User: The target is a peptidase M28 domain-containing protein: MEGNRKDEYVVFSAHYDHIGIRQPNTANADSIANGANDNASGTTAVIELAKYFKSKGKPERTLLFVAFTAEESGGYGSQYFSKQLEPDQIMAMFNIEMIGKPAVEGPNTAWITGFEKSSFGELLQKSAEGTIYEFYPDPYPNQNLFYRSDNATLARLGVPAHTISTTPIDVDPDYHQVSDEFETINVAHLTNTIRAISQAAVGIVSGQDTPTRVDASQLN

The starting nanobody, numbered sequentially like the target, is: EVQLVESGGGLVQPGGSLRLSCAASGFTLSRHQMSWVRQAPGKGLEWIGRIYKRDFVLYNPSLKSLVTISRDNSKNTLYLQMNSLRAEDTATYYCARNVYYDYVTKEFDASGAYWGQGTTVTVSS

Backbone model:
């Protein structure tokens, strides 16, 4: 989706592998044992965000909506993608994972990996001011989640690339289990989270806000 | 009308402790992220930390061992506990709403922010 600033990109991404679904609305989604929340929920968000921003007319920045493959086998999709654009042209990356289940705090919160590594999270929270939704730092720092997803390749190149999630991965009984099925998805929460991300992204998409670059020398 | 009123400042000896208060009116404190910020004489603003709506607190790493941010929602009041104070902690201390801090650049975005008038802490023997 080309914008007025042709050389400035905003990326919305989700990994695609392990969902087993080729279509957004399939009758057999409930038979997929290990992928509804991780990461059919993220892929759904990317599709809905593309629909939303297309309905808003021509954006100020160029928008890319990307589904990565091979995340579970070392992130080959995101490594290939990172070589197709100059990192300095990527203003932000919204990598969306596991948003089908509410956080411990409820359905109107989301957490952001690497919150201190750029101004991305601060800008999202600024855009969410006055709403019921809150974006806050990743509550699982001991799991190094910033480095474990498709954002990591671009972040190591200085891009403000972050993962947004809601799932309480330390207490979710379905996480990486056969029970990770469509029936365990809180659809209202998923819908509210997608809406919150669309609203929070407006400042970055409009060019009003530009996240600071990640200092690659400070990454592990 | 949004108002923030800091109190609890004063003169304290090195090694001492203080608890600062920020009384909020015109809004419900528990529905907003709140920050503590300080300014030493002749220096720029230094972000101390932020408390989120769920009481999660994100601190400036250089100050984390010295401070604790908390609130009492029944009193609509934000607190800053400071311990083991040193002369370099002499500053005016502010509570604020709608202040956004960049950890990488250490710059503030305070456009549209609500500030208190501050309370002065002097650490001197």
């Amino acid at each position: 989706m080309e914008g007025n600033r042709k050389d400035e990109y905003v990326v919305f991404s989700a990994h695609y592998d392990h969902i087993g679904i080729r279509q957004p609305n399939t009758a057999n989604a409930d038979s997929i044992a290990n992928g509804a929340n991780d990461n059919a929920s993220g892929t759904t968000a990317v599709i809905e965000l593309a629909k939303y921003f297309k309905s808003k007319g021509k954006p100020e920045r160029t928008l890319l909506f990307v589904a990565f493959t091979a995340e579970e086998s070392g992130g080959y999709g995101s490594q290939y993608f990172s070589k197709q654009l100059e990192p300095d042209q990527i203003m932000a990356m919204f990598n969306i994972e596991m948003i089908g289940k509410p956080a411990v705090e409820g359905p109107n919160t989301a957490w952001i990996t690497g919150f201190e590594k750029s101004s991305f999270g601060e800008l999202l929270q600024k855009s969410a001011e006055g709403t019921i939704y809150e974006f806050y730092p990743d509550p699982y720092p001991n799991q190094n989640l910033f480095y474990r997803s498709d954002n990591a390749t671009l972040a190591r190149l200085g891009v403000p690339a972050h993962t947004i999630s809601t799932t309480p991965i330390d207490v979710d009984p379905d996480y990486h289990q056969v029970s990770d099925e469509f029936e365990t998805i809180n659809v209202a929460h998923l819908t509210n989270t997608i809406r919150a991300i669309s609203q929070a992204a407006v400042g970055i998409v409009s060019g009003q806000d530009t996240p600071t670059r990640v200092d690659a020398s400070q990454l592990n | 009308e949004v108002q923030l009123v800091e109190s609890g400042g004063g003169l304290v000896q090195p090694g001492g402790s203080l608890r600062l208060s920020c009384a909020a009116s015109g809004f419900t404190l528990s529905r907003h992220q709140m920050s503590w910020v300080r300014q030493a004489p002749g220096k720029g603003l230094e972000w101390i930390g932020r408390i989120y709506k769920r009481d999660f607190v994100l601190y400036n790493p250089s100050l984390k061992s010295l401070v604790t941010i908390s609130r009492d929602n029944s009193k609509n009041t934000l607190y800053l506990q400071m311990n083991s104070l040193r002369a370099e902690d002499t500053a005016t201390y502010y509570c604020a709403r709608n202040v956004y801090y960049d950890y990488v650049t250490k710059e503030f975005d305070a456009s549209g922010a609500y500030w208190g008038q501050g309370t002065t802490v002097t650490v001197s023997s």

Reply: All structures and effects here come from comparing computed models, not from measurements.

User: What happens with asparagine 98 to histidine plus aspartate 102 to threonine in the binder's CDR3?

Reply: Asn98 rests against target Glu129, while Asp102 touches target Ser119 and hydrogen-bonds to Thr212. Predicted affinity is far lower. The variant has no reliable modelled placement, and neither mutation can be blamed alone. The starting design remains the template, the best so far.

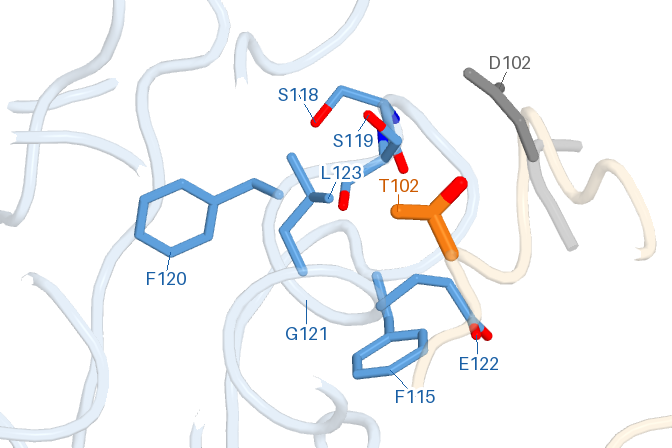
Aspartate 102 to threonine, overlaid on the earlier pose near target Ser119 and Glu122, with the old side chain gray, the new orange and target residues blue. The close-ups each come from a single predicted structure, whose polar contacts are dashed; the discussion ignores those that don't recur across predictions.

User: And tyrosine 103 to phenylalanine?

Reply: Tyr103, in CDR3, lies against target Glu116. Computed binding goes up, making this the template. Phe103 keeps that contact and adds target Phe115 and Glu122, though binder Val104 leaves target Lys117. Without its hydroxyl, the ring probably fits better beside the target's phenylalanine.

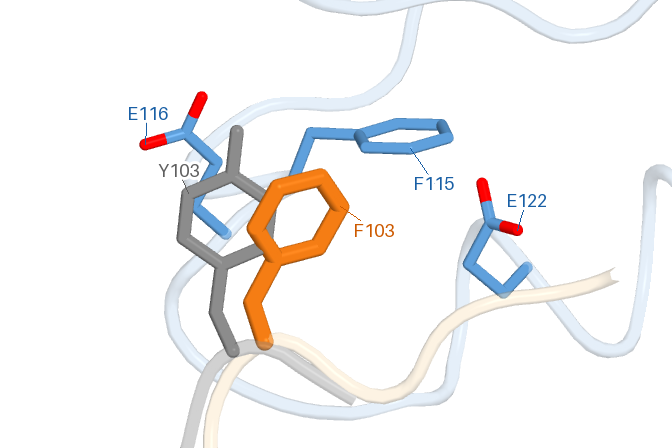
Tyrosine 103 to phenylalanine, with target Phe115, Glu116 and Glu122.

User: What about tyrosine 52 to leucine with tyrosine 101 to lysine?

Reply: Tyr52, in CDR2, contacts target Gln125, Glu134 and Tyr136 and hydrogen-bonds to the Phe135 backbone. In CDR3, the Tyr101 backbone bonds to target Glu122. The pair sends computed binding sharply down, leaving no dependable pose. Losing the broad ring at 52 may matter, but this step cannot separate the mutations.

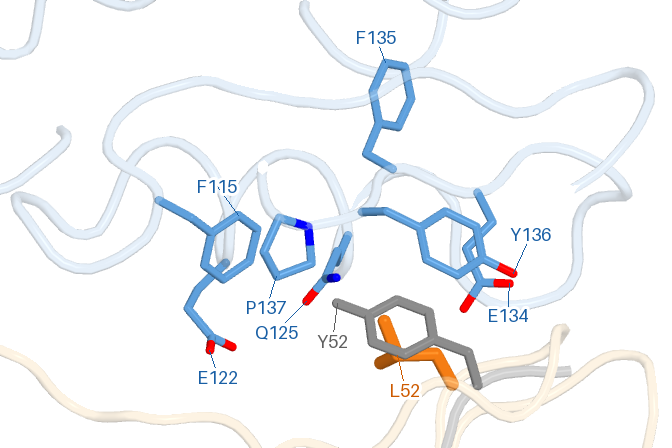
Tyrosine 52 to leucine, with target Gln125, Glu134, Phe135 and Tyr136.

User: How does aspartate 102 to asparagine fare?

Reply: Asp102 sits against target Ser119 and Thr212. Predicted affinity is much lower, and Asn102 only grazes both. The side chains are similar in size, so the charge may help position the loop in this template.

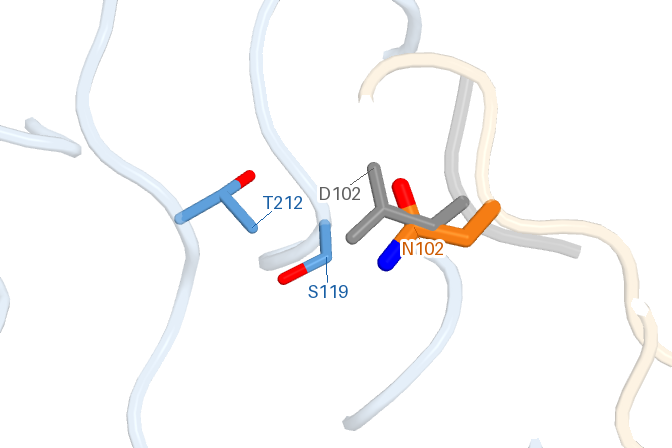
Aspartate 102 to asparagine, with target Ser119 and Thr212.

User: And aspartate 55 to glycine with leucine 58 to tyrosine, in CDR2?

Reply: Asp55 has no lasting contact, while Leu58 touches target Phe115 and Pro137. Predicted affinity is higher, and both mutations join the template. Tyr58 stays against target Pro137 and hydrogen-bonds to Glu116, while Gly55 makes no stable contact. Binder His32 and Lys53 gain hydrogen bonds to target Glu129 and the Tyr133 backbone, respectively, and binder Tyr52 reaches target Pro137. The new hydroxyl may help, as may glycine's flexibility, but neither is tested alone.

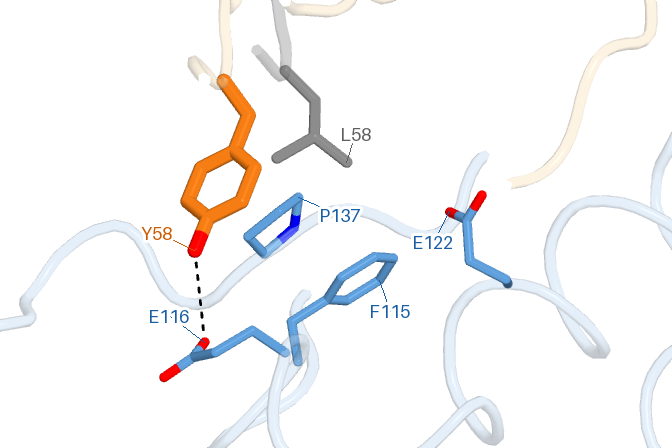
Leucine 58 to tyrosine, with target Phe115, Glu116 and Pro137.

User: What of lysine 53 to arginine with arginine 54 to proline?

Reply: In CDR2, Lys53 hydrogen-bonds to the target backbone at Thr131 and Tyr133, and through its own backbone to Glu134. Arg54 bonds to the backbone of target Glu105 and touches Thr109. Computed binding goes down. Arg53 keeps its position's bonds and adds a salt bridge to target Glu134, but Pro54 merely rests on target Glu105. Proline's rigidity and lack of hydrogen-bond donors may outweigh the new bridge.

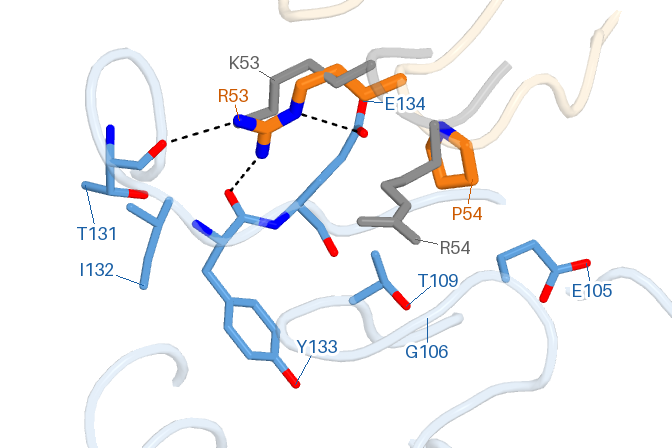
Lysine 53 to arginine and arginine 54 to proline, with target Glu105, Thr109, Thr131, Tyr133 and Glu134.

User: What does phenylalanine 103 to arginine do?

Reply: Phe103 nestles against target Phe115 and Glu116. With arginine, predicted affinity is far lower, and no trustworthy pose emerges. Despite the nearby glutamate, a flexible, charged side chain seems a poor substitute for the ring.

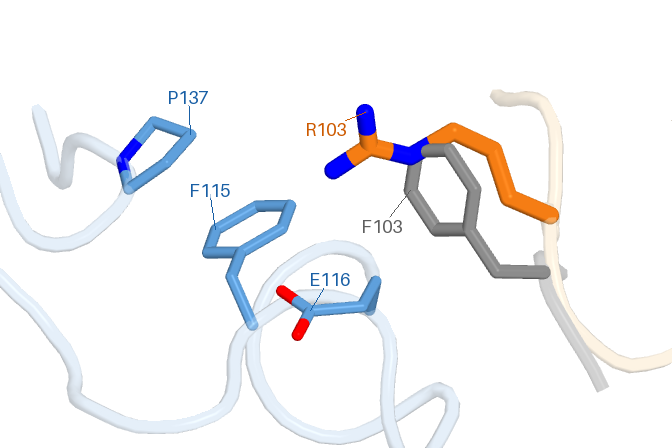
Phenylalanine 103 to arginine, with target Phe115, Glu116 and Pro137.

User: And alanine 110 to threonine?

Reply: Ala110, in CDR3, has no consistent target contact. Computed binding is essentially unchanged, so the template keeps alanine. Thr110 also fails to engage the target, which probably explains the tolerance.

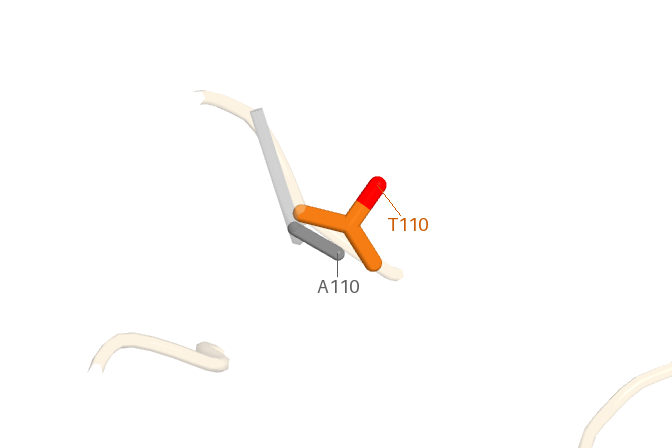
Alanine 110 to threonine, with no target residue near enough to draw.

User: How about tyrosine 100 to histidine?

Reply: Tyr100, in CDR3, lies along target Gln125 and Lys126 and hydrogen-bonds to Glu129. This step lowers predicted affinity. His100 bonds to target Glu122 and Glu129 and still touches Lys126, but leaves Gln125. Binder His32, Gln33 and Asp102 also lose contacts. The larger ring's coverage may be worth more than an added polar bond.

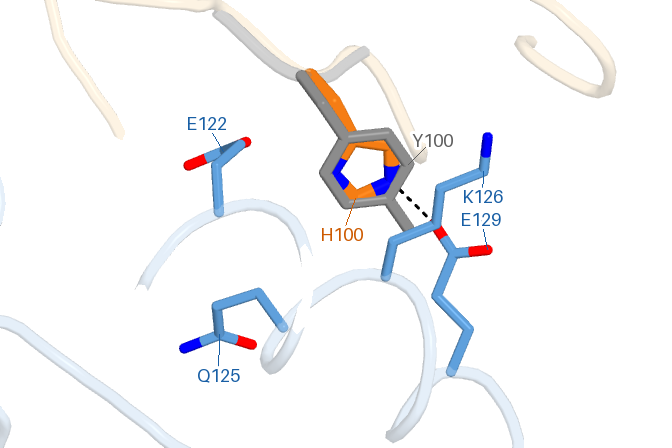
Tyrosine 100 to histidine, with target Glu122, Gln125, Lys126 and Glu129.

User: And its neighbor, valine 99 to alanine?

Reply: Val99 only brushes target Glu122. Computed binding goes down. Ala99 brushes it too, so direct contact does not explain the result. Target Glu129 trades its hydrogen bond from binder His32 to Asn98, and binder Gln33 leaves target Gln125, hinting that valine supports the loops' arrangement.

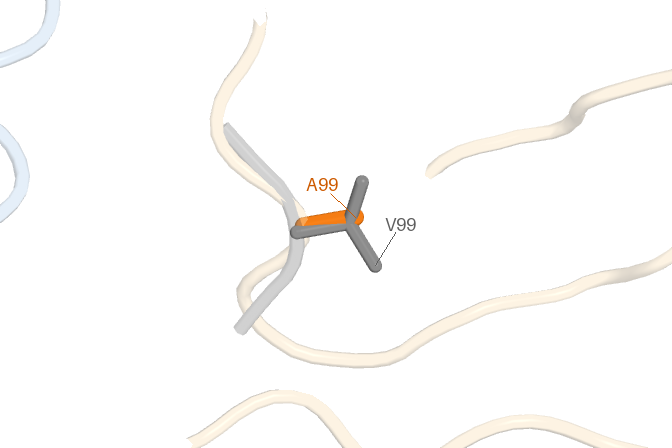
Valine 99 to alanine, with no target residue near enough to draw.

User: What about threonine 105 to methionine?

Reply: Thr105, in CDR3, scarcely reaches target Thr212. Predicted affinity stays about level, and the template stands. Met105 is just as peripheral, suggesting room for variation, although binder Asp102 loses its hydrogen bond to target Thr212.

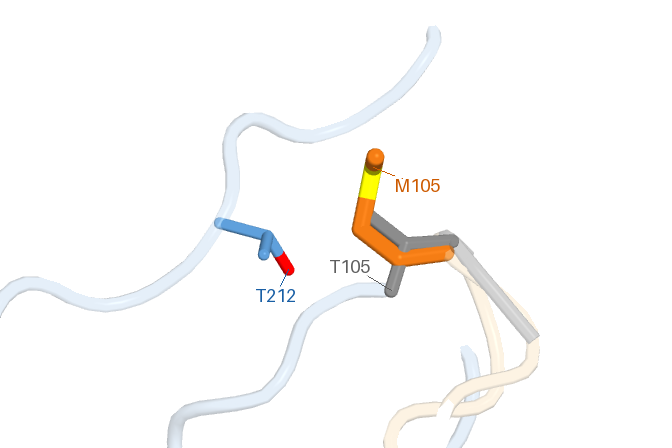
Threonine 105 to methionine, with target Thr212.

User: And valine 104 to alanine?

Reply: Val104, in CDR3, fits against target Lys117 and Ser118. Computed binding goes down steeply. Ala104 only skims target Thr212, while binder Asp102 loses its hold there and binder Gln33 leaves target Gln125. A lone methyl group is probably too small to seat the loop.

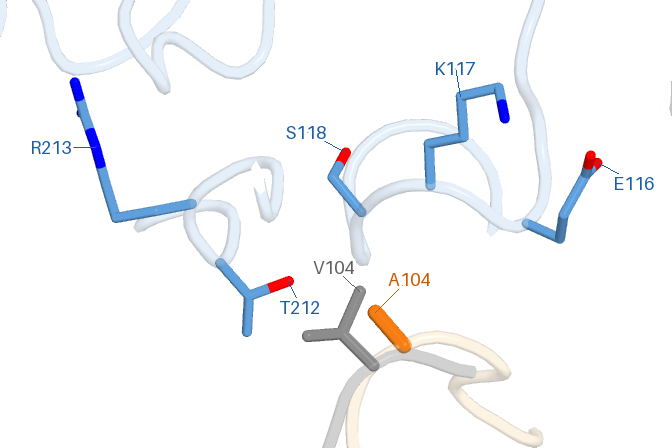
Valine 104 to alanine, with target Lys117, Ser118 and Thr212.

User: What follows from lysine 53 to asparagine with aspartate 102 to leucine?

Reply: Lys53 hydrogen-bonds to target Thr131, Tyr133 and Glu134, and Asp102 to target Thr212. The result is much lower predicted affinity, with no credible placement. Asparagine may be too short to replace lysine, and leucine's side chain cannot hydrogen-bond, so either could be responsible.

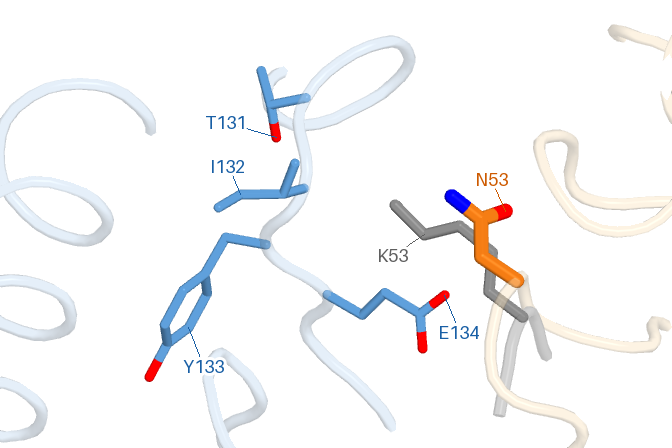
Lysine 53 to asparagine, with target Thr131, Tyr133 and Glu134.

User: And phenylalanine 103 to valine with valine 104 to threonine?

Reply: Phe103 covers target Phe115 and Glu116, and Val104 covers target Lys117 and Ser118. Predicted affinity is far lower. Val103 retains only target Glu116, Thr104 hardly meets target Glu116 and Lys117, and binder Tyr58 and Tyr101 lose hydrogen bonds. Reduced nonpolar surface across the pair probably loosens the fit.

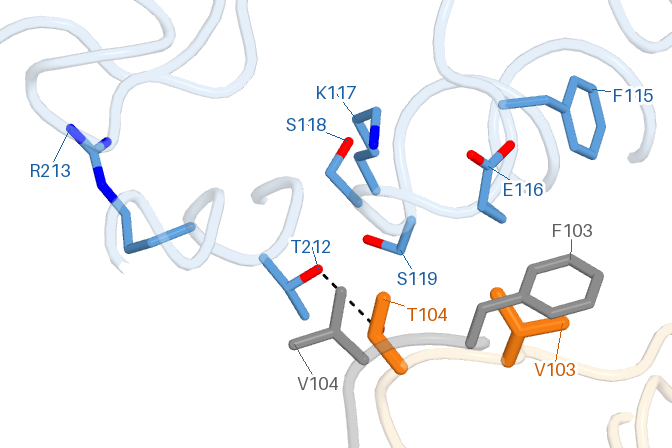
Phenylalanine 103 to valine and valine 104 to threonine, with target Phe115, Glu116, Lys117 and Ser118.

User: What about phenylalanine 103 to serine?

Reply: The template's ring touches target Phe115 and Glu116. Computed binding goes far down. Ser103 just grazes target Glu116, binder Tyr58 loses its bond there, and binder Phe56 leaves target Pro137. The ring appears to support neighboring contacts as well as its own.

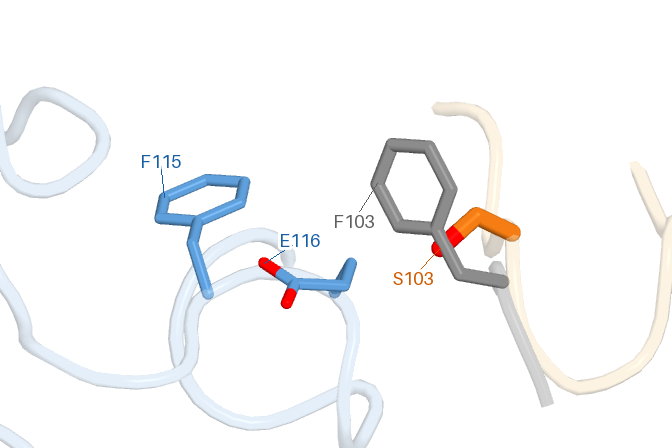
Phenylalanine 103 to serine, with target Phe115 and Glu116.

User: And glutamine 33 to leucine with aspartate 102 to asparagine?

Reply: Gln33, in CDR1, leans on target Gln125, and Asp102 hydrogen-bonds to target Thr212. Predicted affinity is higher, so both mutations enter the template. Leu33 still meets target Gln125, while Asn102 only brushes target Ser119 and Thr212. Binder Tyr52 gains a bond to the backbone of target Phe135, and binder Tyr58 settles against target Phe115 and Glu116, though binder His32, Lys53 and Val104 lose some contacts. Asn102 alone greatly lowers computed binding in an earlier template, so leucine may drive the gain, or the changed surroundings may accommodate asparagine.

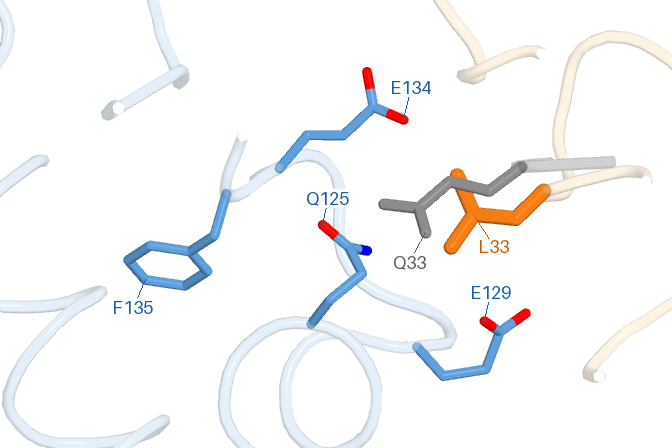
Glutamine 33 to leucine, with target Gln125, Glu129, Glu134 and Phe135.

User: Which design ranks highest overall?

Reply: The one carrying Leu33, Gly55, Tyr58, Asn102 and Phe103, whose predicted affinity is far higher than the start's and whose interface is confidently modelled: EVQLVESGGGLVQPGGSLRLSCAASGFTLSRHLMSWVRQAPGKGLEWIGRIYKRGFVYYNPSLKSLVTISRDNSKNTLYLQMNSLRAEDTATYYCARNVYYNFVTKEFDASGAYWGQGTTVTVSS

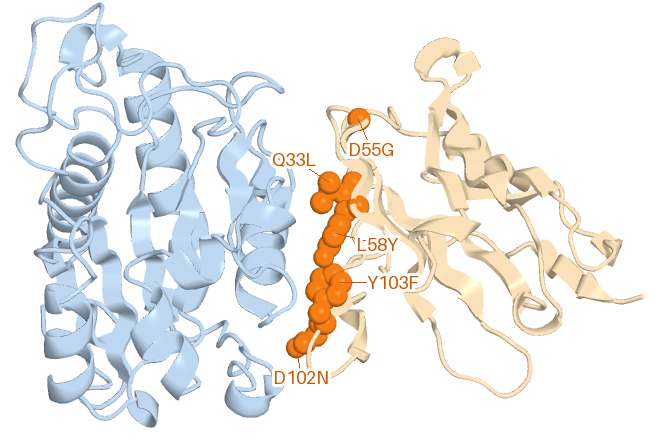
The final complex, with the target pale blue, the binder pale orange and side chains that differ from the start as orange spheres.

User: What does this target want from a binder?

Reply: The predictions favor a nonpolar aromatic ring at binder position 103, against target Phe115 and Glu116, with valine at 104 beside target Ser118. They prefer tyrosine at 100, spanning target Gln125, Lys126 and Glu129, and valine at 99. Binder Leu33 and Tyr58 are favored too, each only as part of a pair.

In the best model, binder Tyr52, Lys53 and Arg54 supply a ring and long hydrogen-bond donors around target Glu134. Binder Arg50 and Asp109, never varied, form salt bridges to target Glu122 and Lys126, respectively.

The predictions disfavor serine or arginine at 103, smaller side chains at 99, 100 or 104, and the paired mutations that replace residues 52 to 54. Position 102 appears to depend on its context, while 105 and 110 tolerate the mutations tried.